# Minibinder design against a Pedomonas invasion associated locus B protein

The target was an invasion associated locus B family protein from Pedomonas, or possibly one domain of it. This document reports only computed structures and predicted binding effects; nothing was measured.

Target sequence: MPHFRALFAPPAPNMVALGLTACALLMAAPTAKAKEAIGAYGDWAAFRDEAEGKCYIVSPPSQTRASARNIRRGAAALSVGVWPGKKIDGQVYAEVGFNMDAGKPVTLKVGSRSFTLLPDGESAWAENGGADETIVGALRRGSTAEVSSTSTRGTQVTDRYSLKGFSAALDAARRACSGKNGAKNGG

Starting binder, a 65-residue helical minibinder: MKNYQRLMNYIVENYGIEEMTEEEIKEMIKEIEELIPEEENPKIKDYLFIAEAVFLIQLARLQSQ

The two are predicted to dock like this:
């Protein structure tokens, strides 16, 4: 059976004997609260990161089209973040798994609507909070979304995302992160 | 020292995530969750979060029948 933990063990040193005085201090791992899953909703997963005070939802592409075969890429996703402490209630971003050509547009299509995302390395972000809000509204009403981008090698890639469960996932993330102390607004 | 690459190679070799059992998926999720706090490269860490989401979505599909 493969043990993924072994994949992260440092390689054994060569035969040169290193004086290893491993006083293993195996205190419990720091209590950084690991990110925890809130749930999956259709084709979307929701997470809470209590240490960072944020929640987010994420979906992998359901289909990909590319202008070239055999593209080396990392994982891709479309995500929406919620950070009450930063007054962010829906920050839209796409991860494409390759370095994007910053001189080429990144487009998010939802039905007949088209939005521009700003590339930064392997991630692309809405221009501002107003754009985020407009895009989230479109995503809640849509059934699919497509992110189109261009790699630094000129390969055009379009990732399609199912929006089944998007609203439910986002609502769950918002509840998880805004249900913390600090609800106020007496009117 | 391409821990993410080895994880992705394992997933690609078994590319039928839909063919994994519920227990295999739960085991994969646990392994990913143990890897995330150890990973210092933020790009690799992001890939691990996305991989976890993929498995969580599939797990939920299996559990709903």

The target's site spanned a largely nonpolar stretch of strands, including Ala45, Phe47, Val58 and Ala77. Loops around it supplied Pro60, Gly74, Ala75 and the charged Lys35, Asp43 and Glu122, with Glu95 on a nearby strand. The starting binder laid its third helix across this surface, while its first two helices met an N-terminal target helix carrying Phe4, Arg5 and Phe8.

## Round 1: M28I + D46N + V54A

It was M28I + D46N + V54A that came first, and predicted binding improved. Binder Asp46 had sat near the like-charged target Glu95, whereas neutral Asn46 hydrogen-bonded to it, plausibly turning repulsion into attraction. Binder Ala54 kept the valine's contact with target Pro60, and Ile28 gave up the methionine's contact with target Phe4. The binder also shifted, parting its Leu56 from target Ala37. No change could be credited alone, and all three entered the working design.

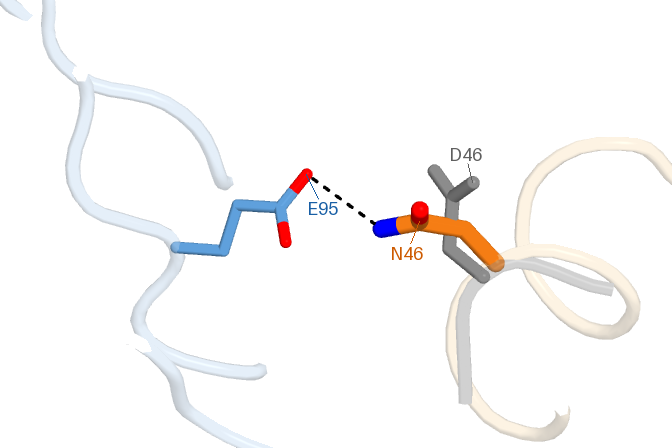
D46N beside target Glu95, with the old side chain gray, the new one orange and target residues blue. In every panel, a dashed line is a polar contact in that particular model; only those that persist from model to model count as bonds in the text.

## Round 2: I50R

Given I50R, the binder was expected to bind much worse than the working design. Its Ile50 had rested against target Ala75, Ala77 and Glu95, but with arginine no reliable bound arrangement emerged. A long, charged side chain probably suited this mostly nonpolar spot poorly, despite the nearby acid. Ile50 stayed.

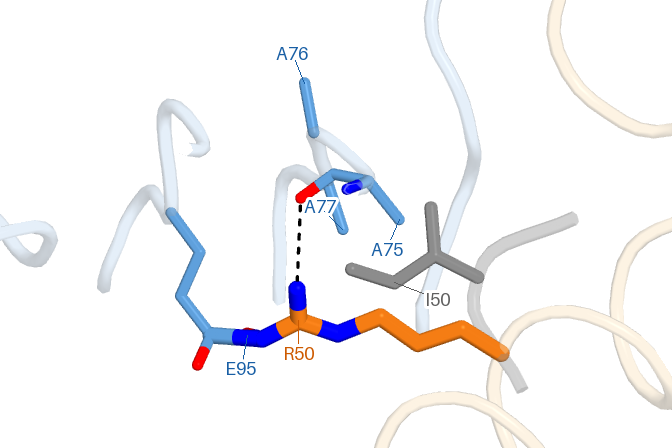
I50R with target Ala75, Ala76, Ala77 and Glu95.

## Round 3: E13K + A53L

The modelled interaction of the E13K + A53L variant lost a great deal of strength, and the pair was dropped. The binder could no longer be placed with confidence. Its Glu13, in the first helix, had made no lasting target contact, while Ala53 had lain against target Phe47. Crowding by leucine seemed the likelier cause, though the charge reversal could not be excluded.

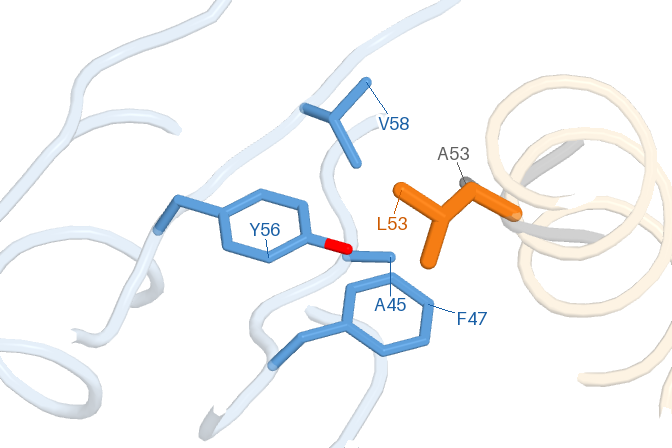
A53L, laid onto the earlier design's pose, with target Ala45, Phe47, Tyr56 and Val58.

## Round 4: N14L + Y47L

In models of the complex, N14L + Y47L was predicted to bind far less favorably than the working design and was discarded. Binder Tyr47 had covered target Gly74 and Ala75 and hydrogen-bonded to target Glu122. Leucine kept the loop contacts but had no hydroxyl for that bond, a plausible cost. The binder also moved, and its position 14 stopped grazing target Pro61.

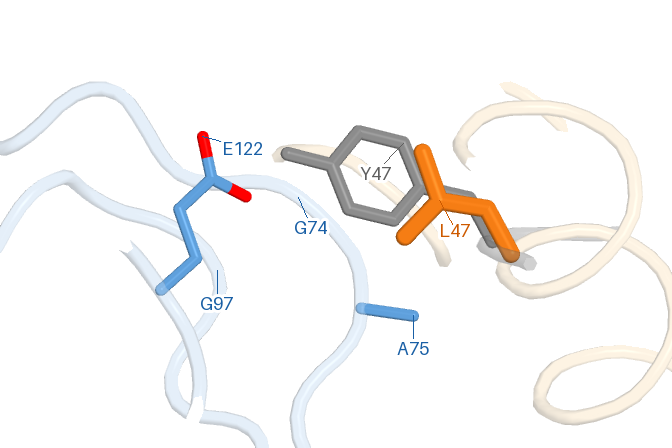
Y47L with target Gly74, Ala75, Gly97 and Glu122.

## Round 5: I36L + A53I

With I36L + A53I, predicted binding worsened sharply and no dependable complex was found. Binder Ile36, in the second helix, had not engaged the target steadily. As in round 3, the alanine facing target Phe47 had been enlarged, again suggesting too little room. Neither change was kept.

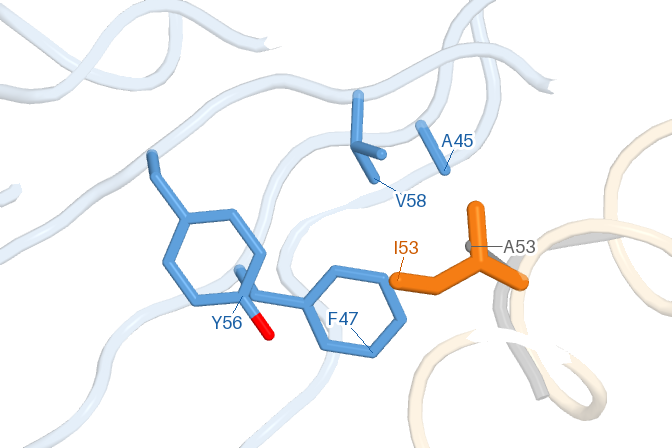
A53I with target Ala45, Phe47, Tyr56 and Val58.

## Round 6: E52L + A60K

Given E52L + A60K, the binder was predicted to bind better. In the working design, its Glu52 had no stable target contact; Leu52 settled against target Phe47, a natural partner for a nonpolar side chain. Binder Lys60 rested on target Ala40, which alanine had only brushed, presumably using its long hydrocarbon stem. The binder's position adjusted, and both changes were carried forward with their shares unresolved.

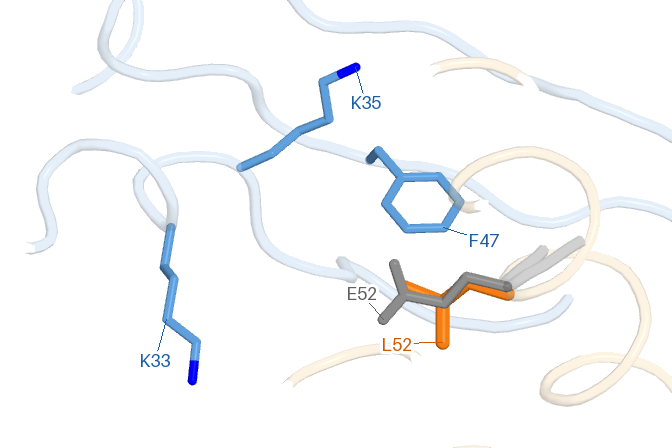
E52L with target Lys33, Lys35 and Phe47.

## Round 7: N14H + I36L + Y47F

The N14H + I36L + Y47F variant lost computed strength against the working design and was set aside. Binder Phe47 still covered target Gly74 and Ala75, but the hydrogen bond to target Glu122 went with the hydroxyl. Binder His14 lost the asparagine's faint contacts with target Pro61 and Thr64, and position 36 stayed disengaged.

As the binder shifted, its Phe49 reached target Phe47, but its Ile50 left target Ala76 and its Ala54 left target Pro60. The hydroxyl's importance was suggested but not isolated.

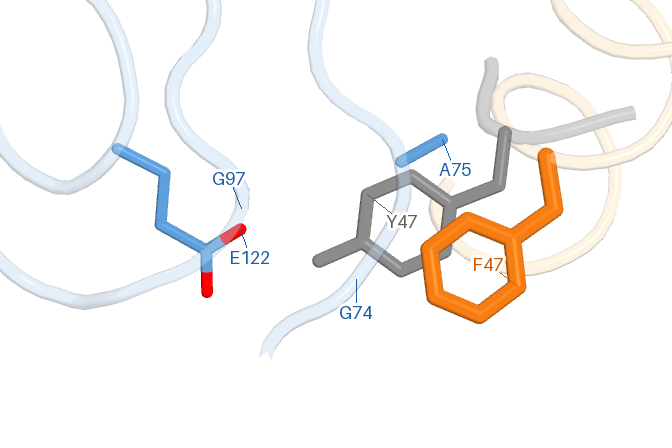
Y47F with target Gly74, Ala75, Gly97 and Glu122.

## Round 8: A53L

On its own, A53L was computed to bind far less favorably than the working design, with no trustworthy placement on the target. Leucine was thus enough to disrupt the modelled complex, supporting the reading of rounds 3 and 5. Binder Ala53 probably let the helix lie close over target Phe47, where anything bulkier would prop it away. Alanine was retained.

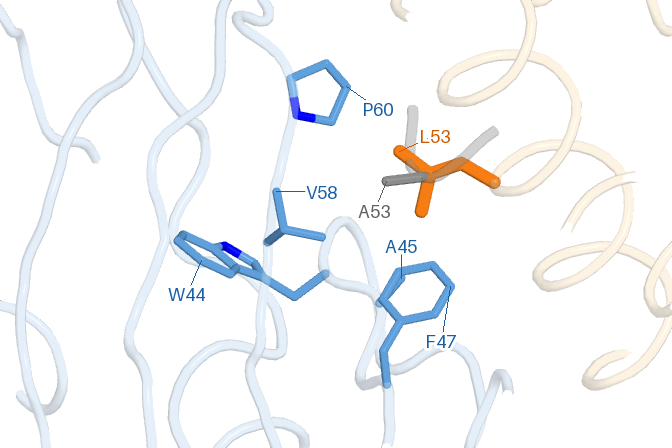
A53L with target Trp44, Ala45, Phe47, Val58 and Pro60.

## Round 9: Y47R + I50V

For Y47R + I50V, predicted binding worsened, and the pair was not adopted. Binder Arg47 kept the contacts with target Gly74 and Ala75, reached target Phe8 and hydrogen-bonded to the backbone of target Arg73, but did not pair with target Glu122. The smaller binder Val50 held target Ala75 and Ala77 while losing Ala76 and Glu95. The binder shifted, drawing its Ala54 off target Pro60. The new contacts apparently did not repay these losses.

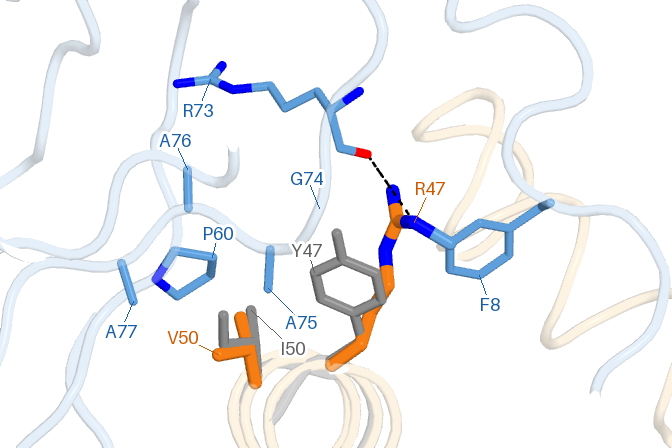
Y47R + I50V, with the old binder laid onto the new pose, near target Phe8, Pro60, Arg73, Gly74, Ala75, Ala76 and Ala77.

## Round 10: I50Y

Given I50Y, the binder was expected to bind much worse, so isoleucine remained. Tyrosine reached target Val58 and kept Ala75, Ala77 and Glu95, but lost Ala76. The binder was displaced, and its Asn46 no longer hydrogen-bonded to target Glu95. Together with arginine and valine, this suggested a space best fitted by a medium-sized nonpolar side chain.

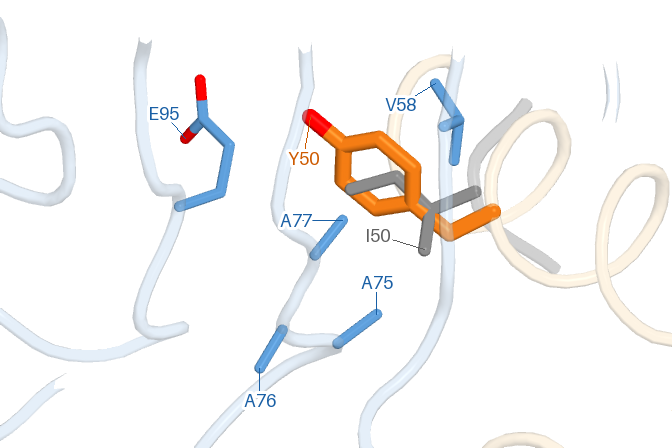
I50Y with target Val58, Ala75, Ala76, Ala77 and Glu95.

## Round 11: F49Y

The modelled interaction of the F49Y variant gained strength over the working design. Binder Phe49 had leaned on target Lys35; tyrosine preserved that contact and added a hydrogen bond to the lysine's backbone. As this was a lone change and the binder stayed in place, the added hydroxyl most likely explained the gain. Tyr49 joined the working design.

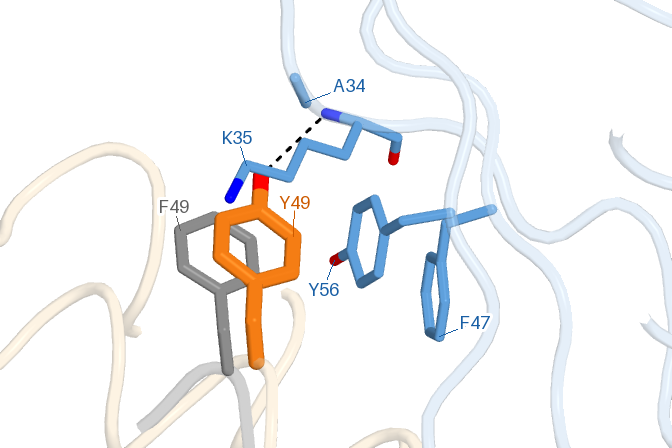
F49Y with target Ala34, Lys35, Phe47 and Tyr56.

## Round 12: K2V

In models of the complex, K2V was predicted to bind about as favorably as the working design. Neither side chain at the binder's N-terminal loop engaged the target consistently, which fitted the neutral result, although the binder's placement shifted. Lys2 stayed.

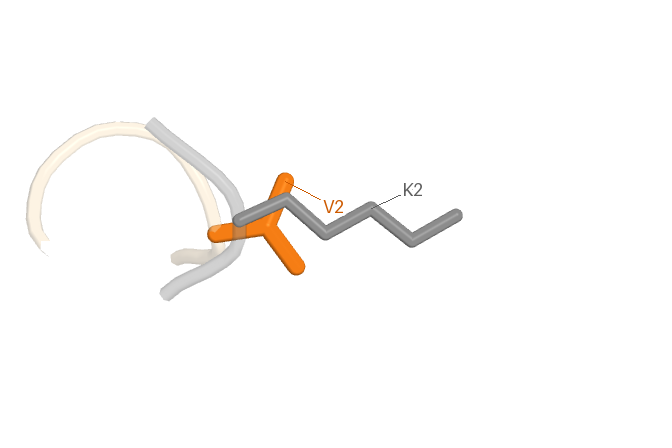
K2V, with no target residue close enough to be drawn.

## Round 13: N41D

With N41D, predicted binding held roughly steady. This position lay in the loop before the binder's third helix and had no lasting target contact in either form, so the added charge probably had little to act on. Asn41 was kept.

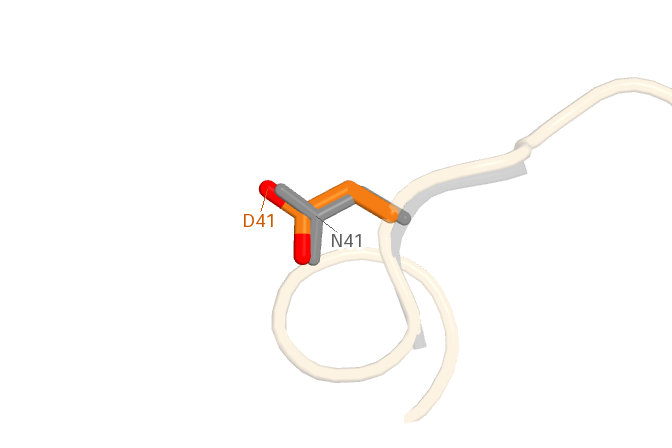
N41D, with no target residue near enough to be shown.

## Round 14: M8Y + I44Q

Given M8Y + I44Q, the binder was predicted to bind better, and both changes were carried forward. Neither position, in the first and third helices respectively, touched the target steadily before or after, so their own contacts did not explain the gain. The binder did resettle, bringing its Tyr4 against target Gly74 and Ala75 and its Arg6 against target Phe8. The benefit may have come indirectly through this closer engagement of the first helix.

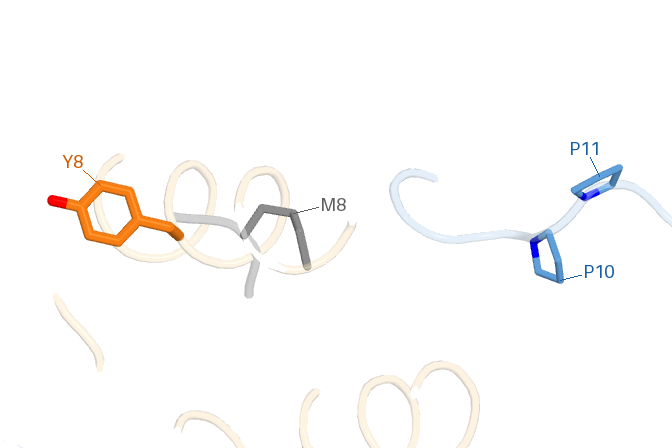
M8Y with target Pro10 and Pro11.

## Round 15: K30M + Y47R

The K30M + Y47R variant lost predicted strength against the working design and was dropped. Binder position 30 remained out of steady contact. Binder Tyr47 had covered target Gly74, Ala75 and Gly97 and hydrogen-bonded to Glu122, whereas arginine touched only Ala75. The binder moved, and its Tyr4 and Arg6 lost their recent contacts. Opposite charge again appeared a poor substitute for a well-placed ring and hydroxyl.

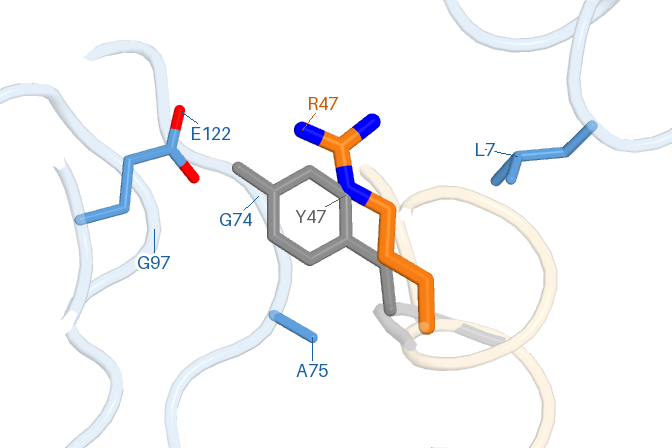
Y47R with target Leu7, Gly74, Ala75, Gly97 and Glu122.

## Round 16: E27Y + K60A

The E27Y + K60A variant was predicted to bind less favorably than the working design and was not kept. Unlike the glutamate, binder Tyr27 lay against target Phe8, Ala9 and Pro10, hydrogen-bonding to the backbone of the first two. However, binder Ala60 only skimmed target Ala40, and a shift undid the contacts of binder Tyr4 and Arg6. These losses may have outweighed the gains, though the two changes could not be separated.

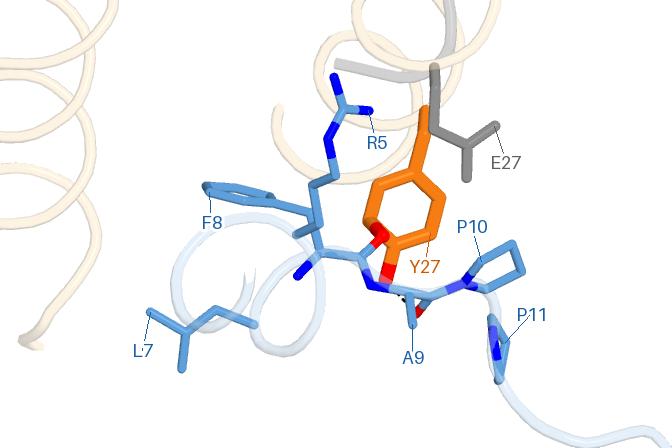
E27Y with target Arg5, Leu7, Phe8, Ala9, Pro10 and Pro11.

## The resulting design

The best design was that of round 14, carrying M8Y + M28I + I44Q + D46N + F49Y + E52L + V54A + A60K. It was predicted to bind far better than the start, and its interface was modelled with confidence.

Final binder: MKNYQRLYNYIVENYGIEEMTEEEIKEIIKEIEELIPEEENPKQKNYLYIALAAFLIQLKRLQSQ

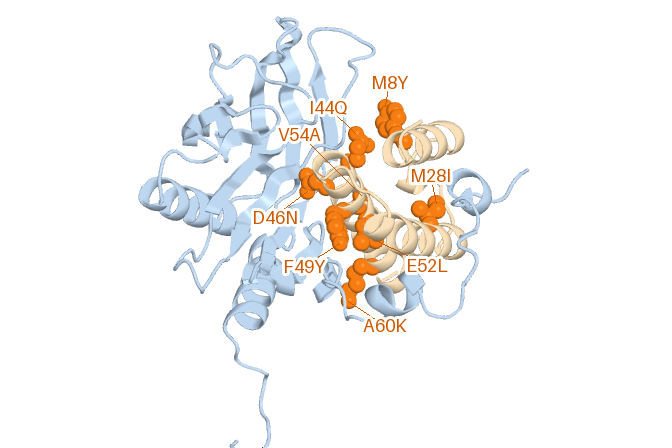
The whole final complex, with the target pale blue, the binder pale orange and side chains that differ from the start as orange spheres.

## What this target wants from a binder

The predictions favored a closely fitted third helix with a nonpolar center. On the binder, that meant a small Ala53 against target Phe47, flanked by Leu52 and Leu56, and a medium-sized Ile50 over target Ala75 and Ala77. Binder Ala54 met target Pro60, and Ile57 covered target Asp43 to Ala45.

Around this center, the models favored well-placed polar groups. Binder Tyr49 bonded to the backbone of target Lys35, the one gain traced to a single change. Binder Tyr47 bonded to target Glu122, and every variant replacing it fared worse, though always alongside other changes. Neutral binder Asn46 suited target Glu95, and long Lys60 reached target Ala40. Binder Lys43 and Arg61, never varied, formed salt bridges with target Glu122 and Asp43. The first two helices added contacts, notably with target Phe4 and Phe8.

The predictions argued against bulk at binder position 53, arginine or tyrosine at 50, loss of the tyrosine at 47 and, more tentatively, an acid at 46. They also cautioned against new contacts that came at the cost of established ones.